# Refining a nanobody against a Streptomyces hemerythrin-like protein

The target is a hemerythrin-like domain-containing protein from an unclassified Streptomyces. The site is a largely helical surface that mixes aromatic and charged side chains.

Target sequence: MGVRVTGCESHSDREVHPMTPTQDVVEMILEDHRTMEDLLRLMRSTEADRQGALHDFAHLMIAHGEAGRASVHPVLVSFEDAGTVEHVEAAHREAVKVLFALLHVERIGSAEWDWRLQQLASATARHTDAEERTLVNRVRESLSRRCREELGAGFARTEAELLTARCGSVANVHRMVHDAAPV

Starting nanobody (VHH): DVQLVESGGGLVQPGGSLRLSCAYSGSIDDILSVDWYRQAPGKERELVAGISVLSPDYADSTNYADSVKGRFTISRDSAKNTVYLQMNSLKPEDTAVYYCNAHDVNSRGTLDYWGQGTQVTVSS

The predicted pose of the binder on its target:
Amino acid sequence: MGVRVTGCESHSDREVHPMTPTQDVVEMILEDHRTMEDLLRLMRSTEADRQGALHDFAHLMIAHGEAGRASVHPVLVSFEDAGTVEHVEAAHREAVKVLFALLHVERIGSAEWDWRLQQLASATARHTDAEERTLVNRVRESLSRRCREELGAGFARTEAELLTARCGSVANVHRMVHDAAPV
Amino acid sequence: DVQLVESGGGLVQPGGSLRLSCAYSGSIDDILSVDWYRQAPGKERELVAGISVLSPDYADSTNYADSVKGRFTISRDSAKNTVYLQMNSLKPEDTAVYYCNAHDVNSRGTLDYWGQGTQVTVSS
């Protein structure tokens, strides 16, 4: 019997209308990582809509990291996994800075654009590897399948809200970089 | 604000070597990379090599212009906040002013800080 998690035992979750299939938050995280990898490949392709891929990547990367921070990380902190959370959040913050740098390169396909894209791909891989190696394993070990599905519903809701708010816009990414370097 | 000081330029014969240094200081927490550019007379400034300073694994975080691959090596010493450009097998075409650039991200947007440049001349 695993440790009970307060959010996972709410009766309100059982009364949600069945129109919303709930997926394991681990599966959602891994799917997002696959999509980010695909978008990075498109950004490297001279035959693809590279600007569109960058737009979609920016939105997914921001929404993914912020949804994890809102919905999953607090649960792991309550299980004394603060070090894992700090590592994942730091990797996300670094990836956001590199994304901001790429968004400001004027010419797609220039040497500078390719260099910043290489940096973004590396920072993204560090973030996704940190999540898969540490956070995902902790979630599997510490939370029941039902709890992971409840977290998945919250994660999906937060991602959808952020995407609707255009969270990957240059203006919002700029604000996030500013807030990520507080006093 | 970031300060960059280049050194190591000079006159060298074709086939020779030079090592450029770029010491960076000041508000360095938001520097993503330190890059070398060069500009020959009458030409546009071009990226030569770059190294990410966010990652300890600089082998995965380096970049080179095609014209210098295999001859130039960029590296860093994190303890000294210094980036090096080892230039081997120098050619007359490498003659240029070499500039160190710190690519910085802060609340005012992406900013580039530049050193004053160091002359590299490959001749006789």
């Amino acid at each position: 019997m695993g440790v009970r998690v307060t959010g996972c035992e709410s009766h309100s979750d059982r009364e949600v209308h069945p129109m919303t299939p709930t997926q394991d938050v681990v599966e959602m995280i891994l799917e997002d990582h696959r999509t980010m990898e695909d978008l990075l490949r498109l950004m490297r392709s001279t035959e693809a809509d590279r600007q569109g891929a960058l737009h979609d990547f920016a939105h997914l990367m921001i929404a993914h990291g912020e949804a994890g921070r809102a919905s999953v990380h607090p649960v792991l902190v309550s299980f004394e996994d603060a070090g894992t959370v700090e590592h994942v959040e730091a990797a996300h913050r670094e990836a956001v800075k590199v994304l901001f740098a790429l968004l400001h390169v004027e010419r797609i396909g220039s040497a500078e654009w390719d260099w910043r894209l290489q940096q973004l791909a590396s920072a993204t891989a560090r973030h996704t590897d940190a999540e898969e190696r540490t956070l995902v394993n902790r979630v599997r070990e510490s939370l029941s399948r039902r709890c992971r599905e409840e977290l998945g519903a919250g994660f999906a809701r937060t991602e959808a809200e952020l995407l609707t708010a255009r969270c990957g816009s240059v203006a919002n990414v700029h604000r996030m970089v500013h807030d990520a370097a507080p006093v | 604000d970031v300060q960059l000081v280049e050194s190591g330029g000079g006159l060298v014969q074709p086939g020779g070597s030079l090592r450029l240094s770029c010491a960076y200081s000041g508000s360095i927490d938001d520097i993503l990379s330190v890059d070398w550019y060069r500009q020959a007379p009458g030409k546009e400034r071009e990226l030569v090599a770059g190294i990410s300073v966010l990652s300890p694994d600089y082998a995965d975080s380096t970049n080179y212009a095609d014209s210098v691959k295999g001859r130039f090596t960029i590296s860093r010493d994190s303890a000294k906040n210094t980036v090096y450009l080892q230039m081997n097998s120098l050619k007359p075409e490498d003659t240029a002013v070499y500039y160190c650039n710190a690519h910085d991200v802060n609340s005012r947007g992406t900013l580039d800080y530049w050193g004053q440049g160091t002359q590299v001349t490959v001749s006789s």

Numbering runs sequentially along each chain, without an antibody scheme. Initially, the binder's CDR1, CDR3 and framework converge on target Trp115 and Arg116, while CDR3 also reaches target Phe100, His104 and His178. All structures and binding effects here are model predictions, so experiments might show otherwise.

## Step 1: T110V

Thr110, in the binder's CDR3, rests against target Phe100 and His104. Swapping it for valine is predicted to improve binding, and T110V is kept. Valine retains both partners, and trading a hydroxyl for a methyl probably suits their aromatic rings.

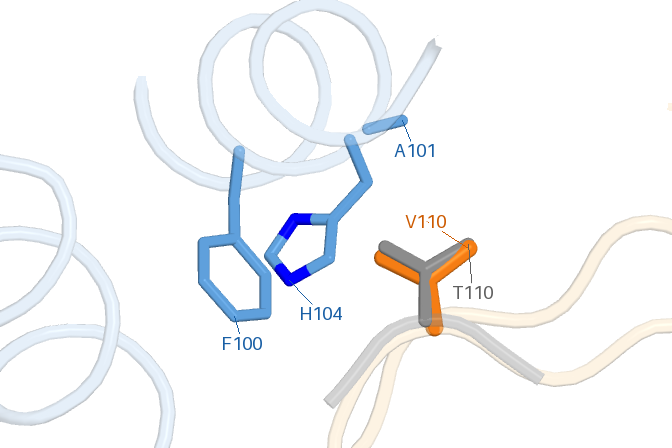
T110V with target Phe100, Ala101 and His104 in blue, the old side chain in gray and the new one in orange. Here and below, any dashes link polar atoms that lie close in one sampled model; some don't hold up in repeat predictions, and the text doesn't count them.

## Step 2: L54H and S55H

Two histidines enter CDR2, where Leu54 leans on target Glu94 and Ser55 grazes target Glu94 and Arg126. Predicted affinity decreases sharply against the best design so far, and the pair is dropped. The complex cannot be modelled reliably, so contacts offer no explanation.

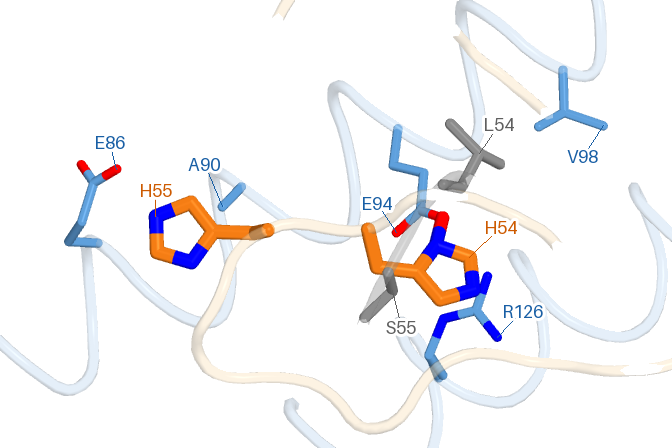
L54H and S55H with target residues including Glu94, Val98 and Arg126.

## Step 3: S107A

This swap removes the hydroxyl from CDR3's Ser107, which lies against target His178. Computed binding is essentially unchanged, and serine stays. Alanine keeps that contact and makes a backbone hydrogen bond to target His174, as the starting serine does, suggesting the hydroxyl contributes little.

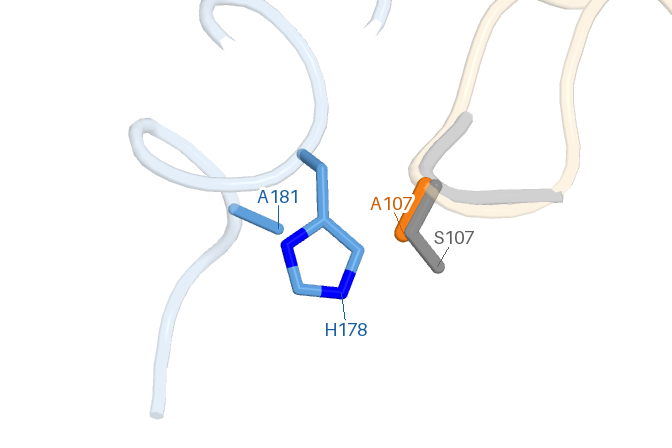
S107A with target His178 and Ala181.

## Step 4: L54F and R108I

Binder Leu54, against target Glu94, becomes phenylalanine, while CDR3's Arg108, just brushing target His174, becomes isoleucine. Together they are expected to reduce affinity and are discarded. The ring adds target Val98 and Ala123, binder Ser55 hydrogen-bonds to Glu94, and the isoleucine remains peripheral. These contacts do not explain the decline.

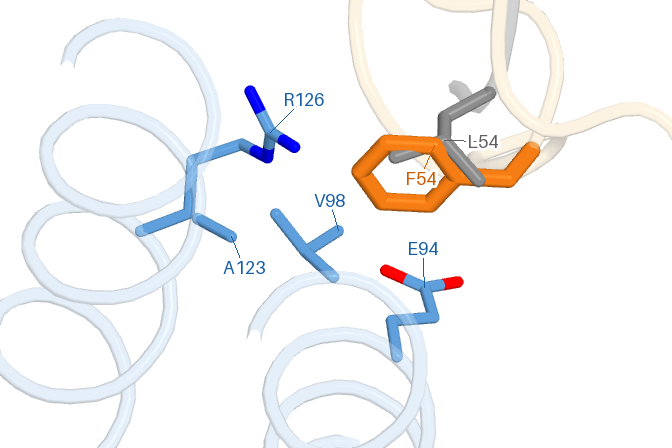
L54F with target Glu94, Val98, Ala123 and Arg126.

## Step 5: G50L and N101W

CDR2's Gly50 and CDR3's Asn101, in marginal contact with target Trp115 and Arg116 respectively, both grow much larger. Computed binding goes down steeply, so neither swap is kept. No dependable binding geometry emerges; the added bulk may crowd the center of the interface.

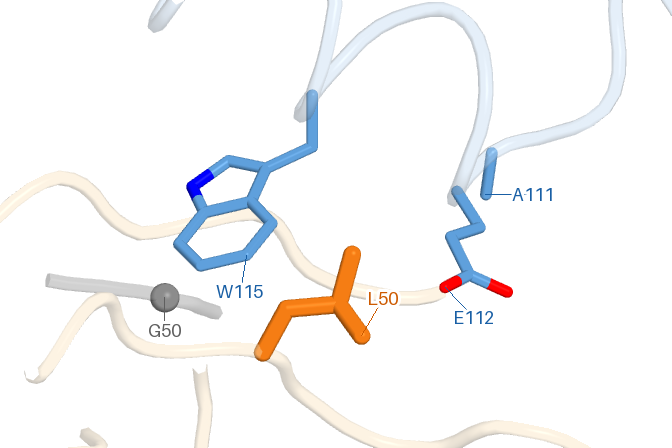
G50L with target Ala111, Glu112 and Trp115.

## Step 6: D35Y and S107T

Tyrosine replaces CDR1's Asp35, which hydrogen-bonds to target Trp115 and forms a salt bridge with target Arg116. Binder Ser107, beside target His178, becomes threonine. The combination is predicted to impair binding severely and is rejected. The nanobody's placement becomes uncertain. Losing the salt bridge is a plausible cause, though the swaps are not separated here.

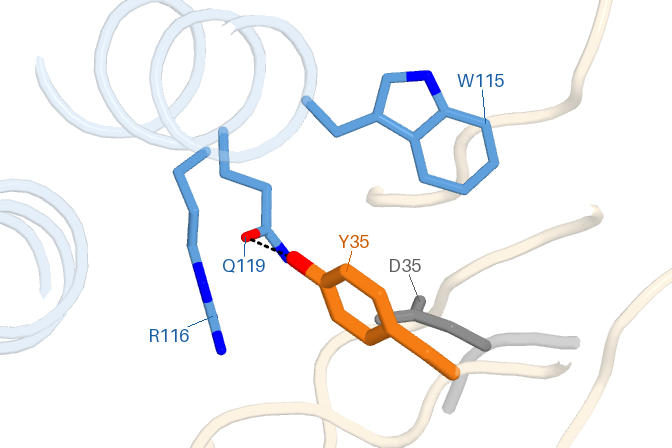
D35Y with target Trp115, Arg116 and Gln119.

## Step 7: H103Q and N106P

Both swaps fall in CDR3, where His103 touches and hydrogen-bonds to target Arg116, and Asn106 skims target Val177. Predicted affinity decreases greatly, and both are abandoned. With no trustworthy structure, the cause stays open: proline may distort the loop, or glutamine may substitute poorly for the ring.

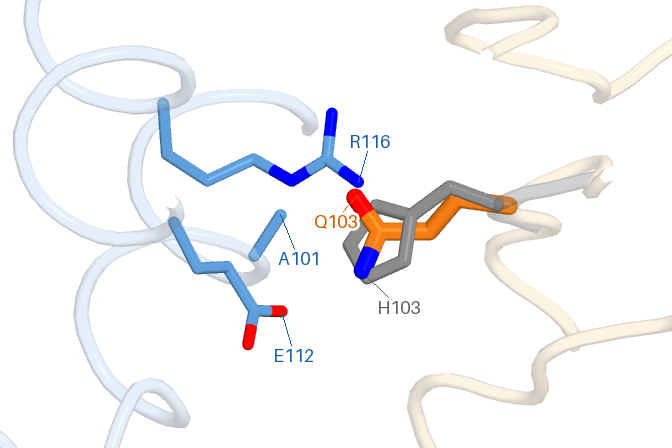
H103Q with target Ala101, Glu112 and Arg116.

## Step 8: I28T and H103L

Now leucine replaces binder His103 against target Arg116, and threonine replaces CDR1's Ile28, which has no lasting target contact. Computed binding goes up, and both swaps join T110V. Leucine still lies along Arg116 without the hydrogen bond, while binder Val105 loses target Phe100. A nonpolar side chain may suit arginine's hydrocarbon stem better. The threonine finds no steady partner, but could contribute indirectly.

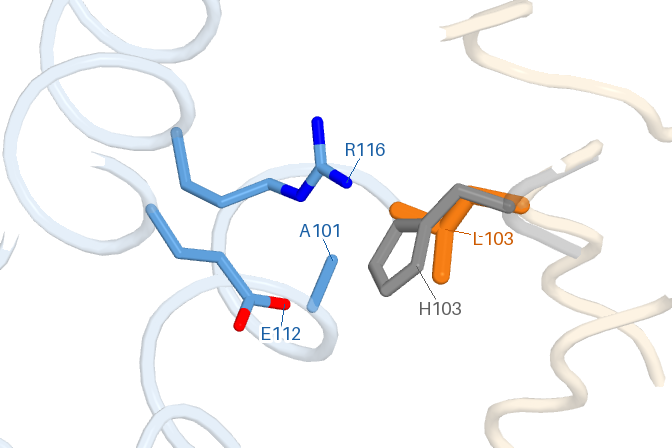
H103L with target Ala101, Glu112 and Arg116.

## Step 9: D35Y

Binder Asp35, bonded to target Trp115 and Arg116, becomes tyrosine with no accompanying swap. This is expected to reduce affinity strongly, so aspartate stays. Tyrosine touches Trp115 but makes neither the hydrogen bond nor the salt bridge, and binder Ser33 switches its hydrogen bond from Arg116 to target Gln119. A compact, negatively charged side chain appears important here.

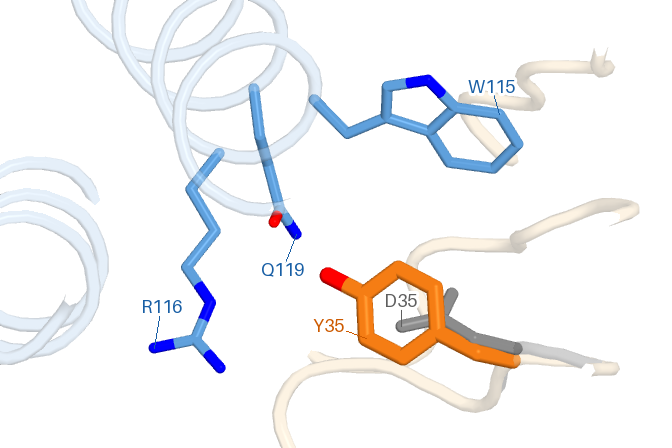
D35Y beside target Trp115, Arg116 and Gln119.

## Step 10: L32F and S107N

CDR1's Leu32, nestled against target Lys97 and Val98, becomes phenylalanine, and binder Ser107, at target His178, becomes asparagine. Predicted affinity decreases, leaving the best design so far unchanged. The ring exchanges Lys97 for target Ala101 and Gln119, and the asparagine adds a backbone hydrogen bond to His178. The lost contact with Lys97 may outweigh these gains.

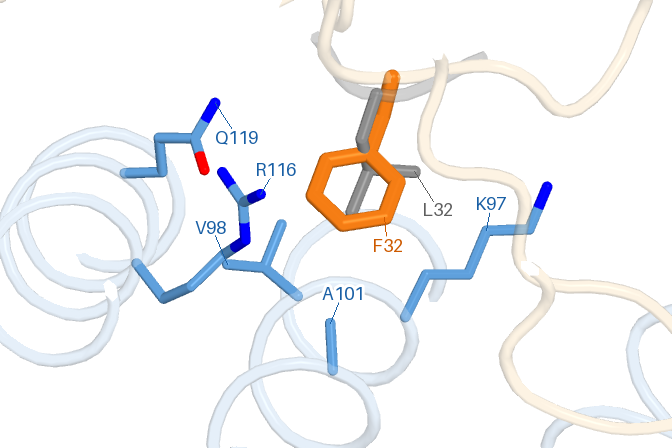
L32F with target residues including Lys97, Val98, Ala101 and Gln119.

## Step 11: S52L and D104T

Leucine replaces CDR2's Ser52, which only brushes target Trp115 and Gln119, and threonine replaces CDR3's Asp104, which lacks a steady target partner. The pair is expected to enhance affinity and is carried forward.

Leucine settles against target Val98 and Gln119, while the threonine stays uninvolved. Binder Leu54 gains target Arg126, and binder Ser33 and Tyr58 hydrogen-bond to target Gln119 and His87 respectively. Losses include the salt bridge from binder Asp30 to target Lys97. Closer seating of CDR2 probably compensates, although neither swap is tested alone.

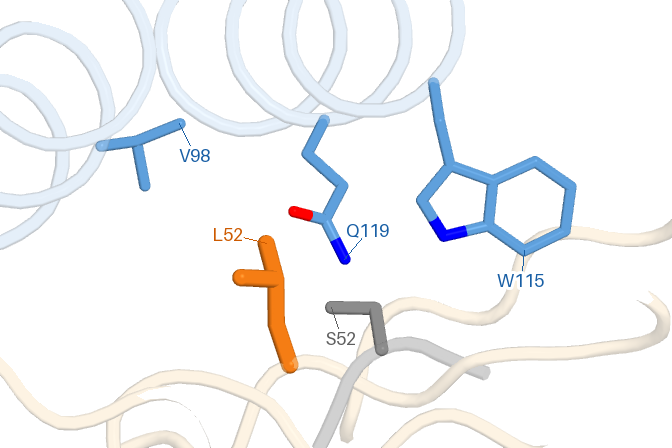
S52L with target Val98, Trp115 and Gln119.

## Step 12: L32M and G109Y

Binder Leu32, on target Lys97 and Val98, becomes methionine; CDR3's Gly109, at the fringe of target Phe100 and His174, becomes tyrosine. Computed binding goes down, and the swaps are dropped. Methionine trades Lys97 for target Ala101, tyrosine finds no stable contact, and binder Val105 loses target Lys97 and Val177. Poorer packing around Lys97 may again contribute, as may a stiffer CDR3.

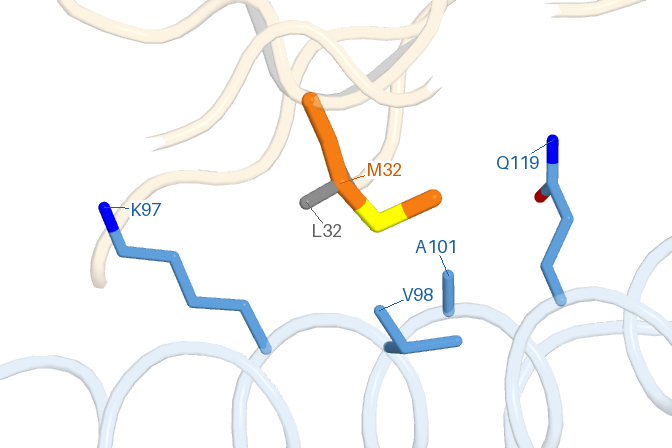
L32M with target Lys97, Val98, Ala101 and Gln119.

## Step 13: S33V and L54V

Valines replace binder Ser33, hydrogen-bonded to target Arg116 and Gln119, and binder Leu54, lying against target Glu94 and Arg126. Predicted affinity holds roughly level, so the pair is not adopted. The first valine touches only Gln119 and the second only Glu94. New hydrogen bonds from binder Asp35 and Asn63 to Gln119 may offset the losses.

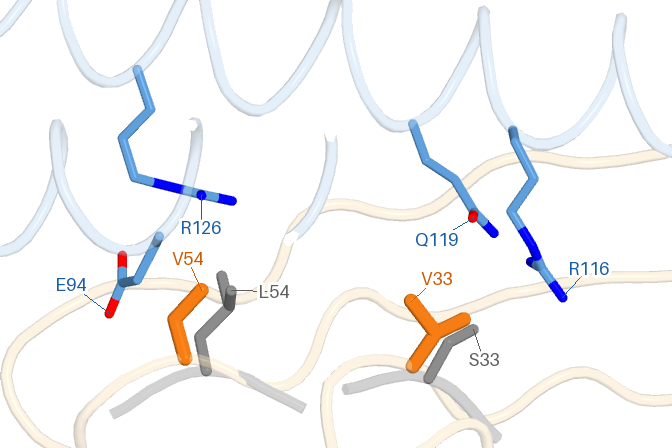
S33V and L54V with target Glu94, Arg116, Gln119 and Arg126.

## Step 14: D35Y and V110H

Tyrosine takes the place of binder Asp35 at target Trp115 and Arg116, and histidine that of binder Val110 on target Phe100, Ala101 and His104. This is predicted to impair binding heavily and is discarded. Tyrosine hydrogen-bonds to Arg116 but cannot form the salt bridge, while histidine hydrogen-bonds to His104 and leaves the two nonpolar residues. Given step 9, D35Y could account for the decline, so the histidine's share is unclear.

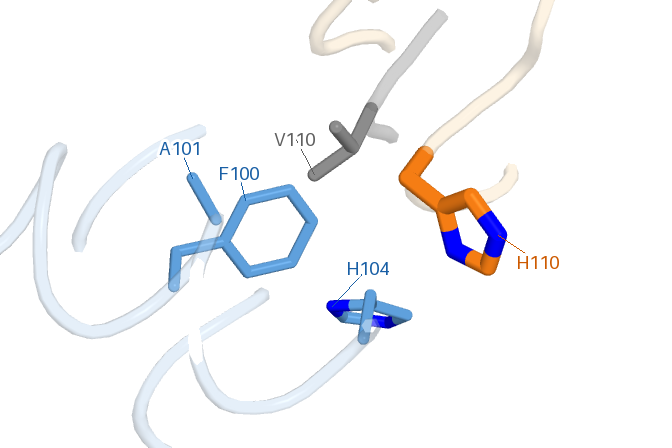
V110H with target Phe100, Ala101 and His104.

## Step 15: D35E and N106I

Binder Asp35, paired with target Trp115 and Arg116, lengthens to glutamate, and binder Asn106, grazing target Val177, becomes isoleucine. Predicted affinity decreases, and neither is retained. Glutamate preserves both bonds and adds one to target Gln119, which binder Ser33 releases. Isoleucine makes no lasting contact, and binder Ser107 loses its packing against target His178. The longer acid may disturb its neighbors, or the cost may lie in CDR3.

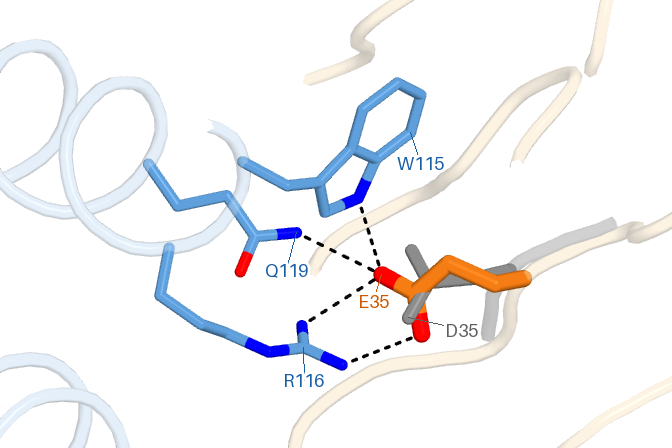
D35E with target Trp115, Arg116 and Gln119.

## Step 16: D35W and L54Y

Aromatic residues replace binder Asp35, at target Trp115 and Arg116, and binder Leu54, at target Glu94 and Arg126. Computed binding goes down sharply, and the pair is rejected. Tryptophan lies against target Trp115, Arg116 and Gln119, but the aspartate's bonds vanish, along with those of binder Ser33. Tyrosine exchanges Arg126 for target Lys97. Extra packing apparently cannot replace the polar network.

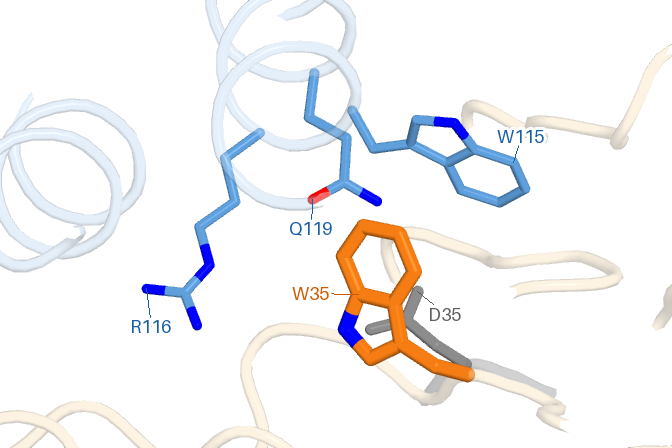
D35W with target Trp115, Arg116 and Gln119.

## What this target wants from a binder

The best design overall comes from step 11 and carries I28T, S52L, H103L, D104T and T110V. Its predicted binding is far better than the starting nanobody's, and its interface is modelled with confidence.

Final sequence: DVQLVESGGGLVQPGGSLRLSCAYSGSTDDILSVDWYRQAPGKERELVAGILVLSPDYADSTNYADSVKGRFTISRDSAKNTVYLQMNSLKPEDTAVYYCNALTVNSRGVLDYWGQGTQVTVSS

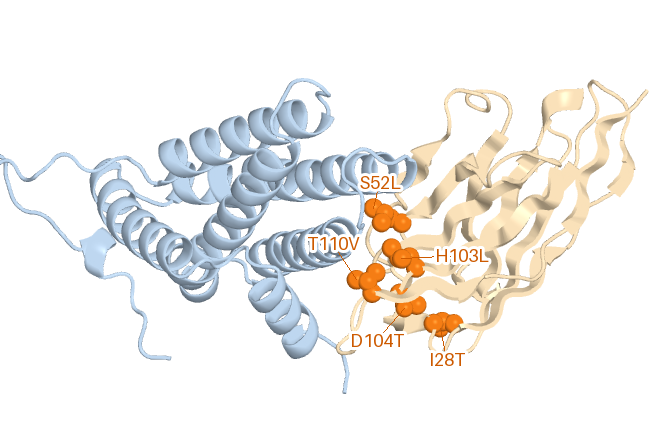
The final complex, with the target pale blue, the binder pale orange and side chains changed from the start as orange spheres.

Above all, the predictions favor aspartate at binder position 35, bonded to target Trp115 and Arg116. Around it they favor moderately sized aliphatic side chains on the binder: Val110 on target Phe100, Ala101 and His104, Leu103 along target Arg116, and Leu52 against target Val98 and Gln119. Of these three, only the valine's benefit is isolated.

Leucine also remains a good choice at binder position 32, against target Lys97 and Val98, and at 54, against target Glu94 and Arg126. Small side chains appear sufficient at binder positions 33 and 107.

The predictions argue most clearly against aromatic residues at position 35. More tentatively, since the swaps come in pairs, they disfavor rings at 32 and 54, bulk at 50 and 101, and proline at 106. Larger side chains often touch more of this target without improving predicted binding.